Client: Which surface of the bacterial S23 ribosomal protein does this nanobody cover?

Target: MANFKELLVWQKSIDFVTEIYRITGSFPKDEMYGLVSQIRRASVSIPSNIAEGNSRRSKLDYLQFLKIARGSCAEVETQLIISKNLNYLNEENYKKLNEHIIEISKMLNGLINSLQ

Starting nanobody: EVQLVESGGGVVQPGGSLRLSCAASGFTINDGDMYWYRQAAGIERELIASIMYLGSRIYVKSVKGRFTISRDNSENTMYLQMNSLRAEDTGLYYCAKPQDVESGEKYVFLRGRLYWGQGTLVTVSS

In silico complex, binder last:
């Protein structure tokens, strides 16, 4: 199996996490242990689970970790909507991040389907 | 329509430097993710550096600290600055761009779903 760092979905998810940290750095300070903590945890879970699944010897384990990563994409998508509705995230940044999380989810679906 | 043309390869001594270029047409270089791969004799192409749409630059361990990926939108060109070259850096160097796919279609996480250039040869020898 190729090294997980060569997976394009892992590459895109690292890029996404990095941007989440940058953008949430400007969220209100009282959200640091609230929404900021939540969205950062969910976003980090995406590349973390891709990497862990890819490192397993079992195709069944790989699938399970990929499905966890996909679930985290849905969680992040929800949290981006919340962030936009609370005016922590402007329309431009919301659209950019939302499009990227949807693309990552599509790539995970493609990878999951290729293994079943 | 999408085309990628690498240039800048050549013969260089160990410790030397080269700058590779990847001229793009059919798309705007800053609108997506771009990658550098290399292929040594008898080995599969390996991803070595990435420049991502949201700003990340990602390198494999063997080149981190020696190679720098960048792009220039005004020239629609991606670059790979290669410093402190070693014999094991010898190979064909390719730039690559992901093909666009819709929801429900397979995304390419392997070479087959990327647009590729023709490659530029880098030889590091004494």
């Amino acid at each position: 199996m190729a090294n997980f760092k060569e997976l394009l979905v892992w590459q895109k998810s690292i890029d996404f996490v990095t941007e989440i940290y940058r953008i949430t750095g400007s969220f209100p300070k009282d959200e640091m242990y609230g929404l900021v903590s939540q969205i950062r945890r969910a976003s980090v879970s995406i590349p973390s689970n891709i990497a862990e699944g890819n490192s397993r010897r079992s195709k069944l384990d790989y699938l399970q970790f990929l499905k966890i990563a996909r679930g985290s994409c849905a969680e992040v998508e929800t949290q981006l909507i919340i962030s936009k509705n609370l005016n922590y995230l402007n329309e431009e940044n919301y659209k950019k991040l939302n499009e990227h999380i949807i693309e990552i989810s599509k790539m995970l679906n493609g990878l999951i389907n290729s293994l079943q | 329509e999408v085309q990628l043309v690498e240039s800048g390869g050549g013969v260089v001594q160990p410790g030397g430097s080269l700058r590779l270029s990847c001229a793009a047409s059919g798309f705007t270089i800053n609108d997506g993710d771009m990658y550098w791969y290399r292929q040594a004799a008898g080995i599969e192409r390996e991803l070595i550096a990435s420049i991502m749409y949201l700003g990340s630059r990602i390198y494999v361990k063997s080149v981190k600290g020696r190679f720098t990926i960048s792009r220039d939108n005004s020239e629609n060109t991606m670059y790979l600055q290669m410093n402190s070259l070693r014999a094991e850096d010898t190979g064909l160097y390719y730039c690559a761009k992901p093909q666009d796919v819709e929801s429900g279609e397979k995304y390419v996480f392997l070479r087959g779903r990327l647009y590729w250039g023709q490659g530029t040869l880098v030889t590091v020898s004494s």

Consultant: A mostly helical face. CDR2 lies over target Q11, K12 and D15, CDR1 meets target L8 and K12, and CDR3 reaches target M107, L111 and S114. Numbering is sequential along each chain, not an antibody scheme. All structures and outcomes here are computed, not measured.

Client: Would S56->G with F109->L be expected to raise or lower binding?

Consultant: Lower it sharply, most likely. Binder S56 hydrogen-bonds to target D15 through both side chain and backbone, and binder F109 rests against target L111 and S114. The variant has no reliable pose, and neither mutation can be singled out.

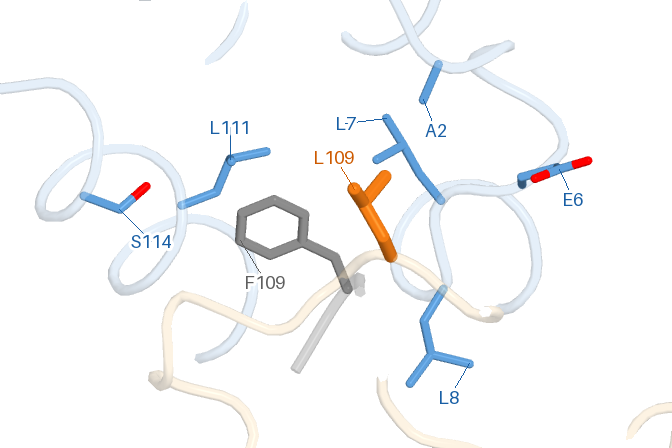
Binder F109->L near target L111 and S114, with the old side chain gray, the new one orange and target residues blue. These views use one predicted model apiece and draw its polar contacts as dashes; the text follows the consensus of the predictions, so the two can differ.

Client: Does the Y53->S variant lose affinity?

Consultant: No, it gains predicted affinity and becomes the template, the design that further mutations build on. Tyrosine lies against target K96 and H100, whereas serine hydrogen-bonds to H100 and adds a backbone bond to target D15. The smaller residue may let CDR2 settle closer.

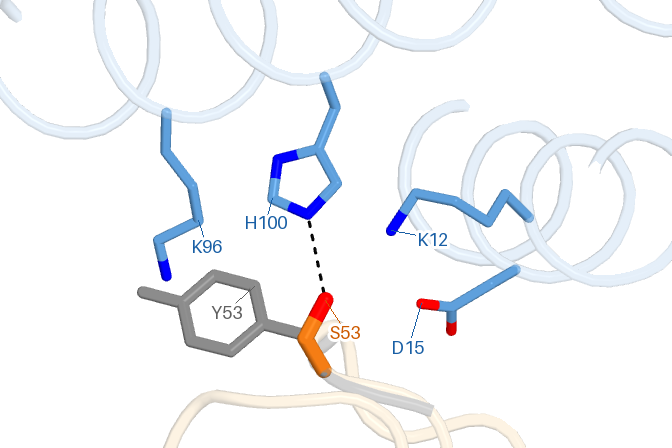
Binder Y53->S near target D15, K96 and H100.

Client: Tighter or looser after Y35->F with S56->H?

Consultant: Looser, by prediction. Binder F35 still touches target L8. Binder H56 reaches target I14 and keeps the backbone bond to D15, but lacks serine's side-chain bond. Losing either hydroxyl could be responsible.

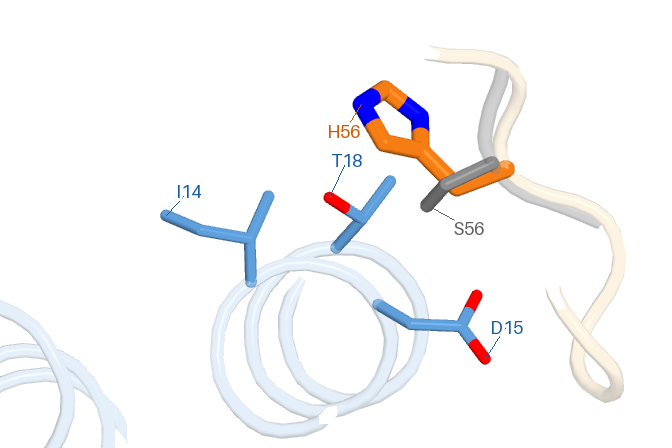
Binder S56->H near target I14, D15 and T18.

Client: If we swap in D33->Q and I58->L, does the binder hold on any differently?

Consultant: Yes, its modelled hold is far weaker, with no dependable pose. Binder D33 forms a salt bridge with target K12, which neutral glutamine cannot do. Binder I58 sits against target Q11 and I14, where leucine's different branching may fit poorly.

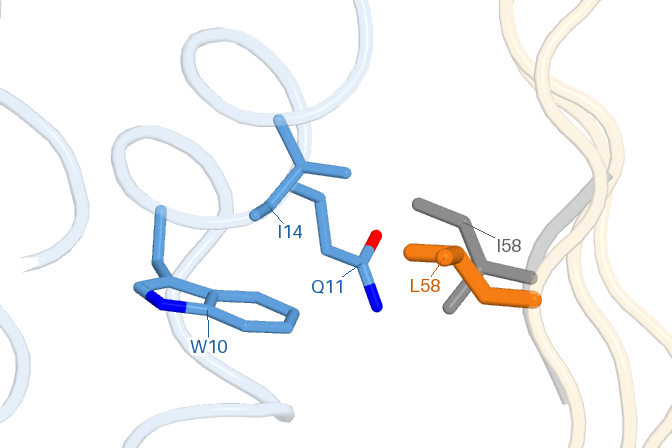
Binder I58->L near target W10, Q11 and I14.

Client: After S50->N and S103->Y, does binding go down?

Consultant: Yes, predicted binding falls steeply, and placement becomes uncertain. Binder S50 hydrogen-bonds to target Q11, and binder S103 touches target K106. Either larger side chain might crowd its site.

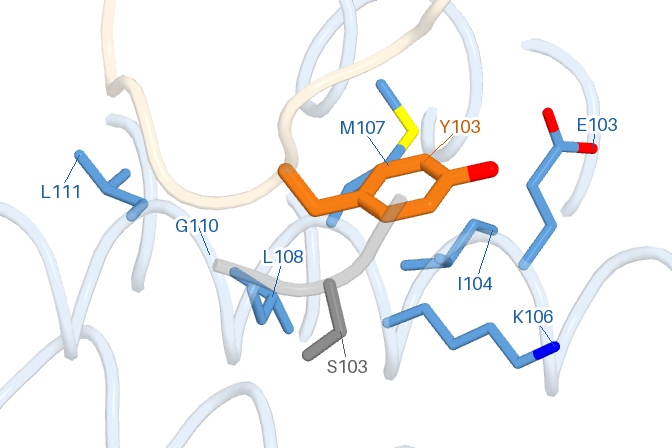
Binder S103->Y laid onto the template's pose near target E103, K106 and M107.

Client: Is the variant with D33->W, I58->N and G112->Y going to bind worse?

Consultant: Yes, far worse in the prediction, with no convincing pose. It removes the charge facing target K12 and puts a polar group by hydrophobic target I14. Binder G112 has no steady contact, though tyrosine might distort its loop.

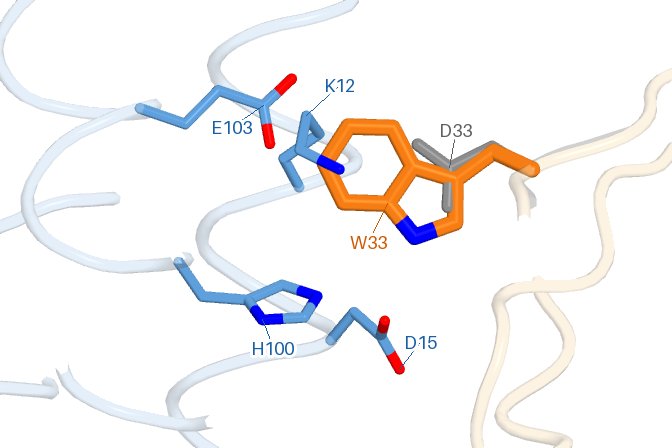
Binder D33->W laid onto the template's pose near target K12 and D15.

Client: Relative to the template, would S56->G with F109->R raise or lower binding?

Consultant: Lower it greatly, the prediction says, and no clear pose emerges. The hydroxyl that bonds to target D15 goes, as does the ring against target L111 and S114. Two poor variants now share glycine, which might loosen CDR2, but both also alter binder F109.

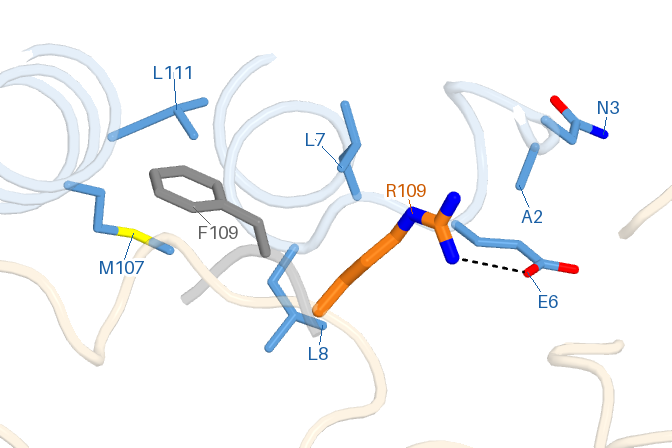
Binder F109->R near target E6, L7 and L111.

Client: Does the variant with M52->W, S53->E and L54->H lose affinity?

Consultant: Yes, much of its predicted affinity is lost, along with any trustworthy pose. All three original residues contact target D15, and binder L54 also reaches target E19, K96 and H100. Tryptophan may be too bulky, and glutamate may repel D15.

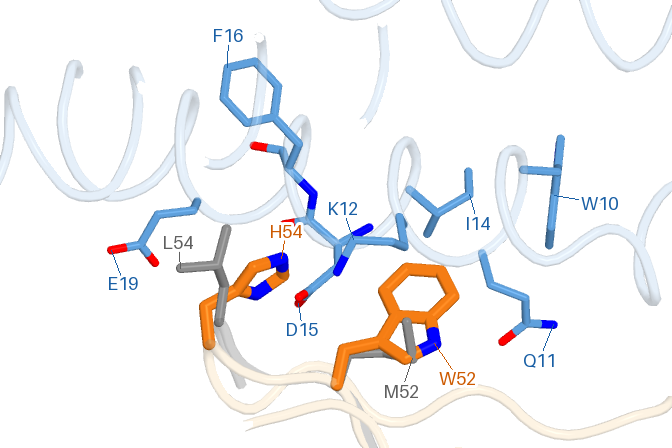
Binder M52->W and L54->H laid onto the template's pose near target Q11, D15 and E19.

Client: Tighter or looser after S56->A, P98->L and S103->P?

Consultant: Tighter, as modelled, making this the template. Binder A56 loses the side-chain bond to target D15 but keeps the backbone bond and touches target T18, so the hydroxyl is dispensable here. Binder L98 gains a hydrophobic contact with target L8, and binder position 103 trades target K106 for E103 and M107.

The pose also shifts: binder I58 meets target W10 and binder F109 meets target E6, while binder S53 loses its bond to target H100. No single mutation can take the credit.

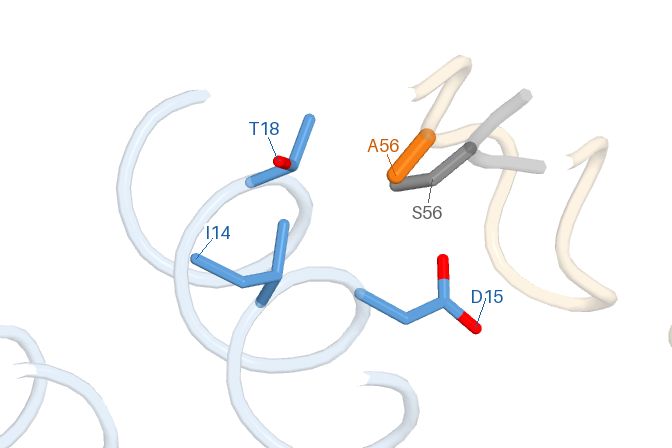
Binder S56->A near target I14, D15 and T18.

Client: With L54->H, Y107->R and R111->I, does the binder hold on differently?

Consultant: Yes, it is expected to hold far more weakly, and its pose is unresolved. Binder Y107 and R111 only graze target L8 and E6, respectively. Binder L54 has broad contacts, so its replacement is the likeliest cause, though unproven.

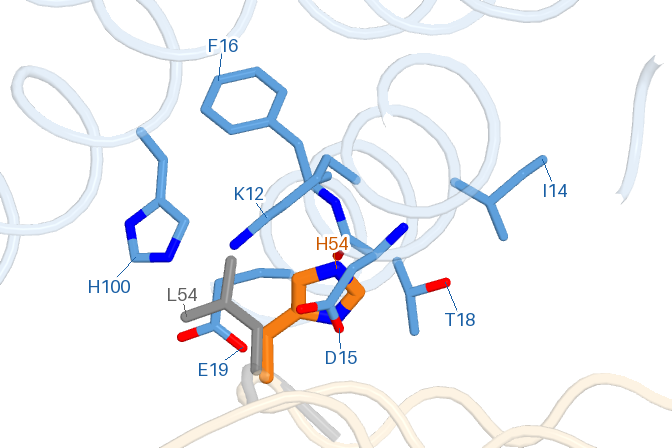
Binder L54->H laid onto the template's pose near target D15, E19 and H100.

Client: After E102->D and L110->V, does binding go down?

Consultant: No, predicted binding goes up, and both join the template. Binder position 102 has no steady contact either way. Binder V110 keeps leucine's backbone bond to target E6 and its contact with L8, while shedding packing against E6 and Q11. These contacts don't explain the gain.

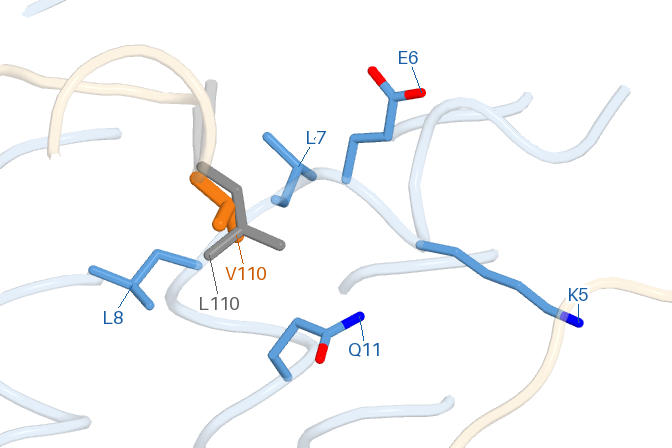
Binder L110->V near target E6, L8 and Q11.

Client: Is the M52->L variant going to bind worse?

Consultant: Yes, far worse by prediction, with no credible pose. Binder M52 nestles against target Q11 and D15. Leucine is also hydrophobic, so this lone mutation suggests that the site needs methionine's flexible, unbranched shape.

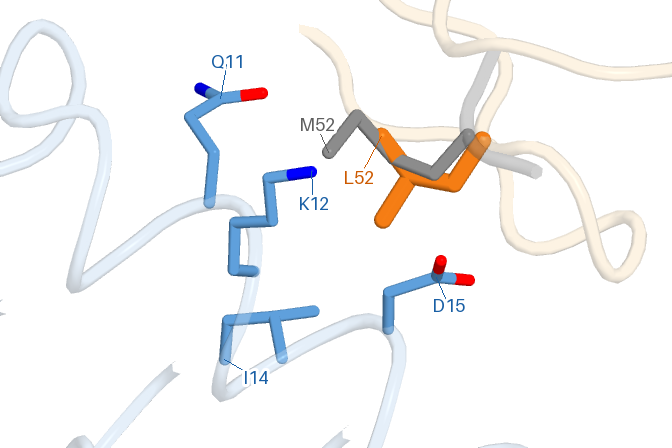
Binder M52->L laid onto the template's pose near target Q11 and D15.

Client: Would F109->K be expected to raise or lower binding?

Consultant: Neither; predicted binding is about unchanged, and the template stays. Phenylalanine leans on target E6 and L7, which lysine merely brushes, and some packing elsewhere is lost. The ring appears unnecessary in this pose.

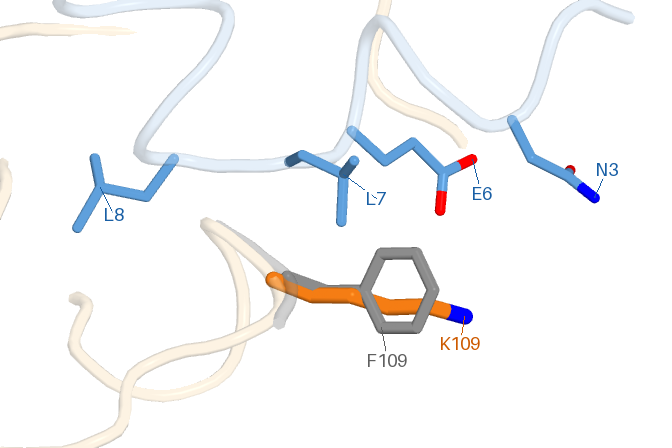
Binder F109->K near target E6, L7 and L8.

Client: Does the variant with binder K106->G and F109->R lose affinity?

Consultant: No, it gains computed affinity and becomes the template. Binder K106 touches target S114, whereas glycine skims target V9, M107, G110 and L111. Binder Y107 takes over at S114, and binder V101 reaches target L8.

Binder R109 lies against target E6, where its positive charge may help, although lysine brings no gain. Its acceptance here casts further suspicion on S56->G in the earlier pairing.

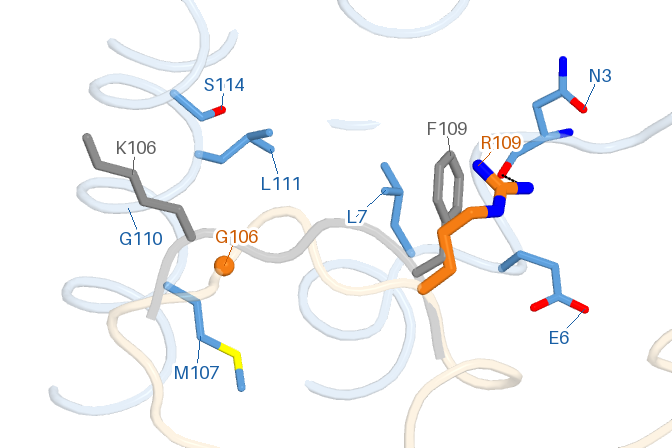
Binder F109->R and K106->G near target E6, G110 and S114.

Client: Tighter or looser after M52->D, L54->N and G106->S?

Consultant: Much looser in the prediction, with no settled pose. Two hydrophobic side chains beside target D15 turn polar, one bringing a like charge that probably repels it. Serine also adds bulk near target G110.

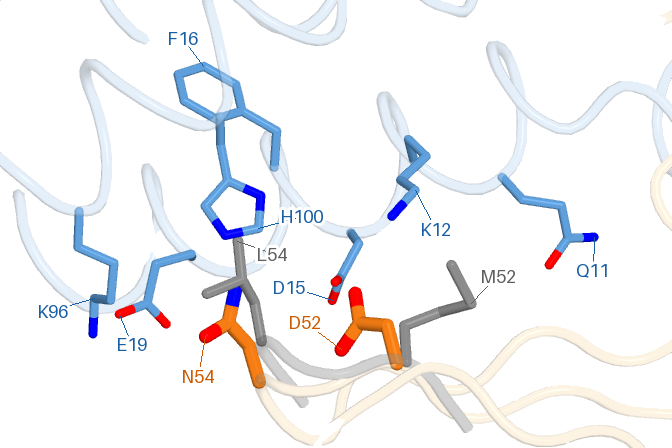
Binder L54->N and M52->D laid onto the template's pose near target Q11, D15 and H100.

Client: If we swap in Y35->F, S50->D and G106->Y, does the hold change?

Consultant: Yes, the predicted hold weakens greatly. Binder D50 still hydrogen-bonds to target Q11, and binder F35 remains peripheral. Binder Y106 packs against target G110, L111 and S114, but binder V101 and Y107 lose their contacts with target L8 and S114. Tyrosine may displace CDR3, or burying aspartate's charge may be costly.

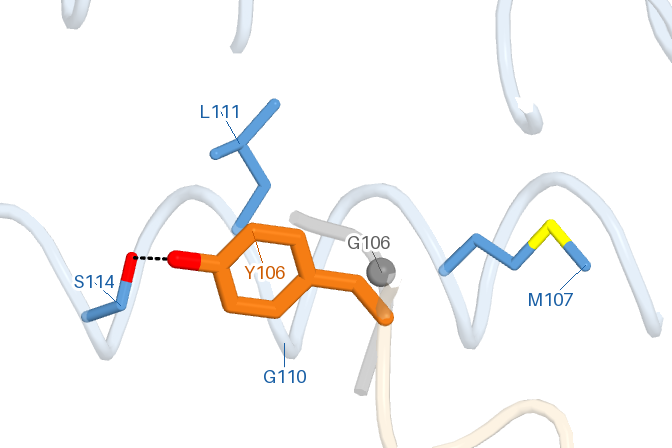
Binder G106->Y near target G110, L111 and S114.

Client: Which design comes out best overall?

Consultant: The one carrying Y53->S, S56->A, P98->L, E102->D, S103->P, K106->G, F109->R and L110->V. It is predicted to bind far better than the start, with a confidently modelled interface.

Final nanobody: EVQLVESGGGVVQPGGSLRLSCAASGFTINDGDMYWYRQAAGIERELIASIMSLGARIYVKSVKGRFTISRDNSENTMYLQMNSLRAEDTGLYYCAKLQDVDPGEGYVRVRGRLYWGQGTLVTVSS

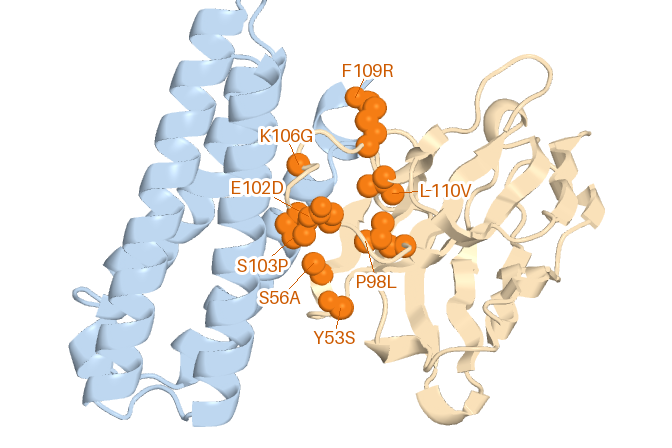
The final complex, with the target pale blue, the binder pale orange and side chains that differ from the start as orange spheres.

Client: What does this target want from a binder?

Consultant: The predictions favor a CDR2 whose backbone, from positions 53 to 56, hydrogen-bonds to target D15, with small side chains at 53 and 56, methionine at 52 and leucine at 54. Around it, binder D33 pairs with target K12, binder S50 bonds to target Q11, and binder I58 covers target W10 and I14.

In CDR3, they favor aliphatic residues at 98, 101 and 110 around target L8, backbone bonds from binder V108 and V110 to target L8 and E6, and a salt bridge from binder R111 to that E6. Binder position 109 accepts aromatic or basic side chains.

They argue most directly against leucine at binder position 52. Glycine at 56, polar replacements at 54, substitutions at 50 or 58 and loss of the acid at 33 also look unfavorable, though that evidence comes only from combined mutations.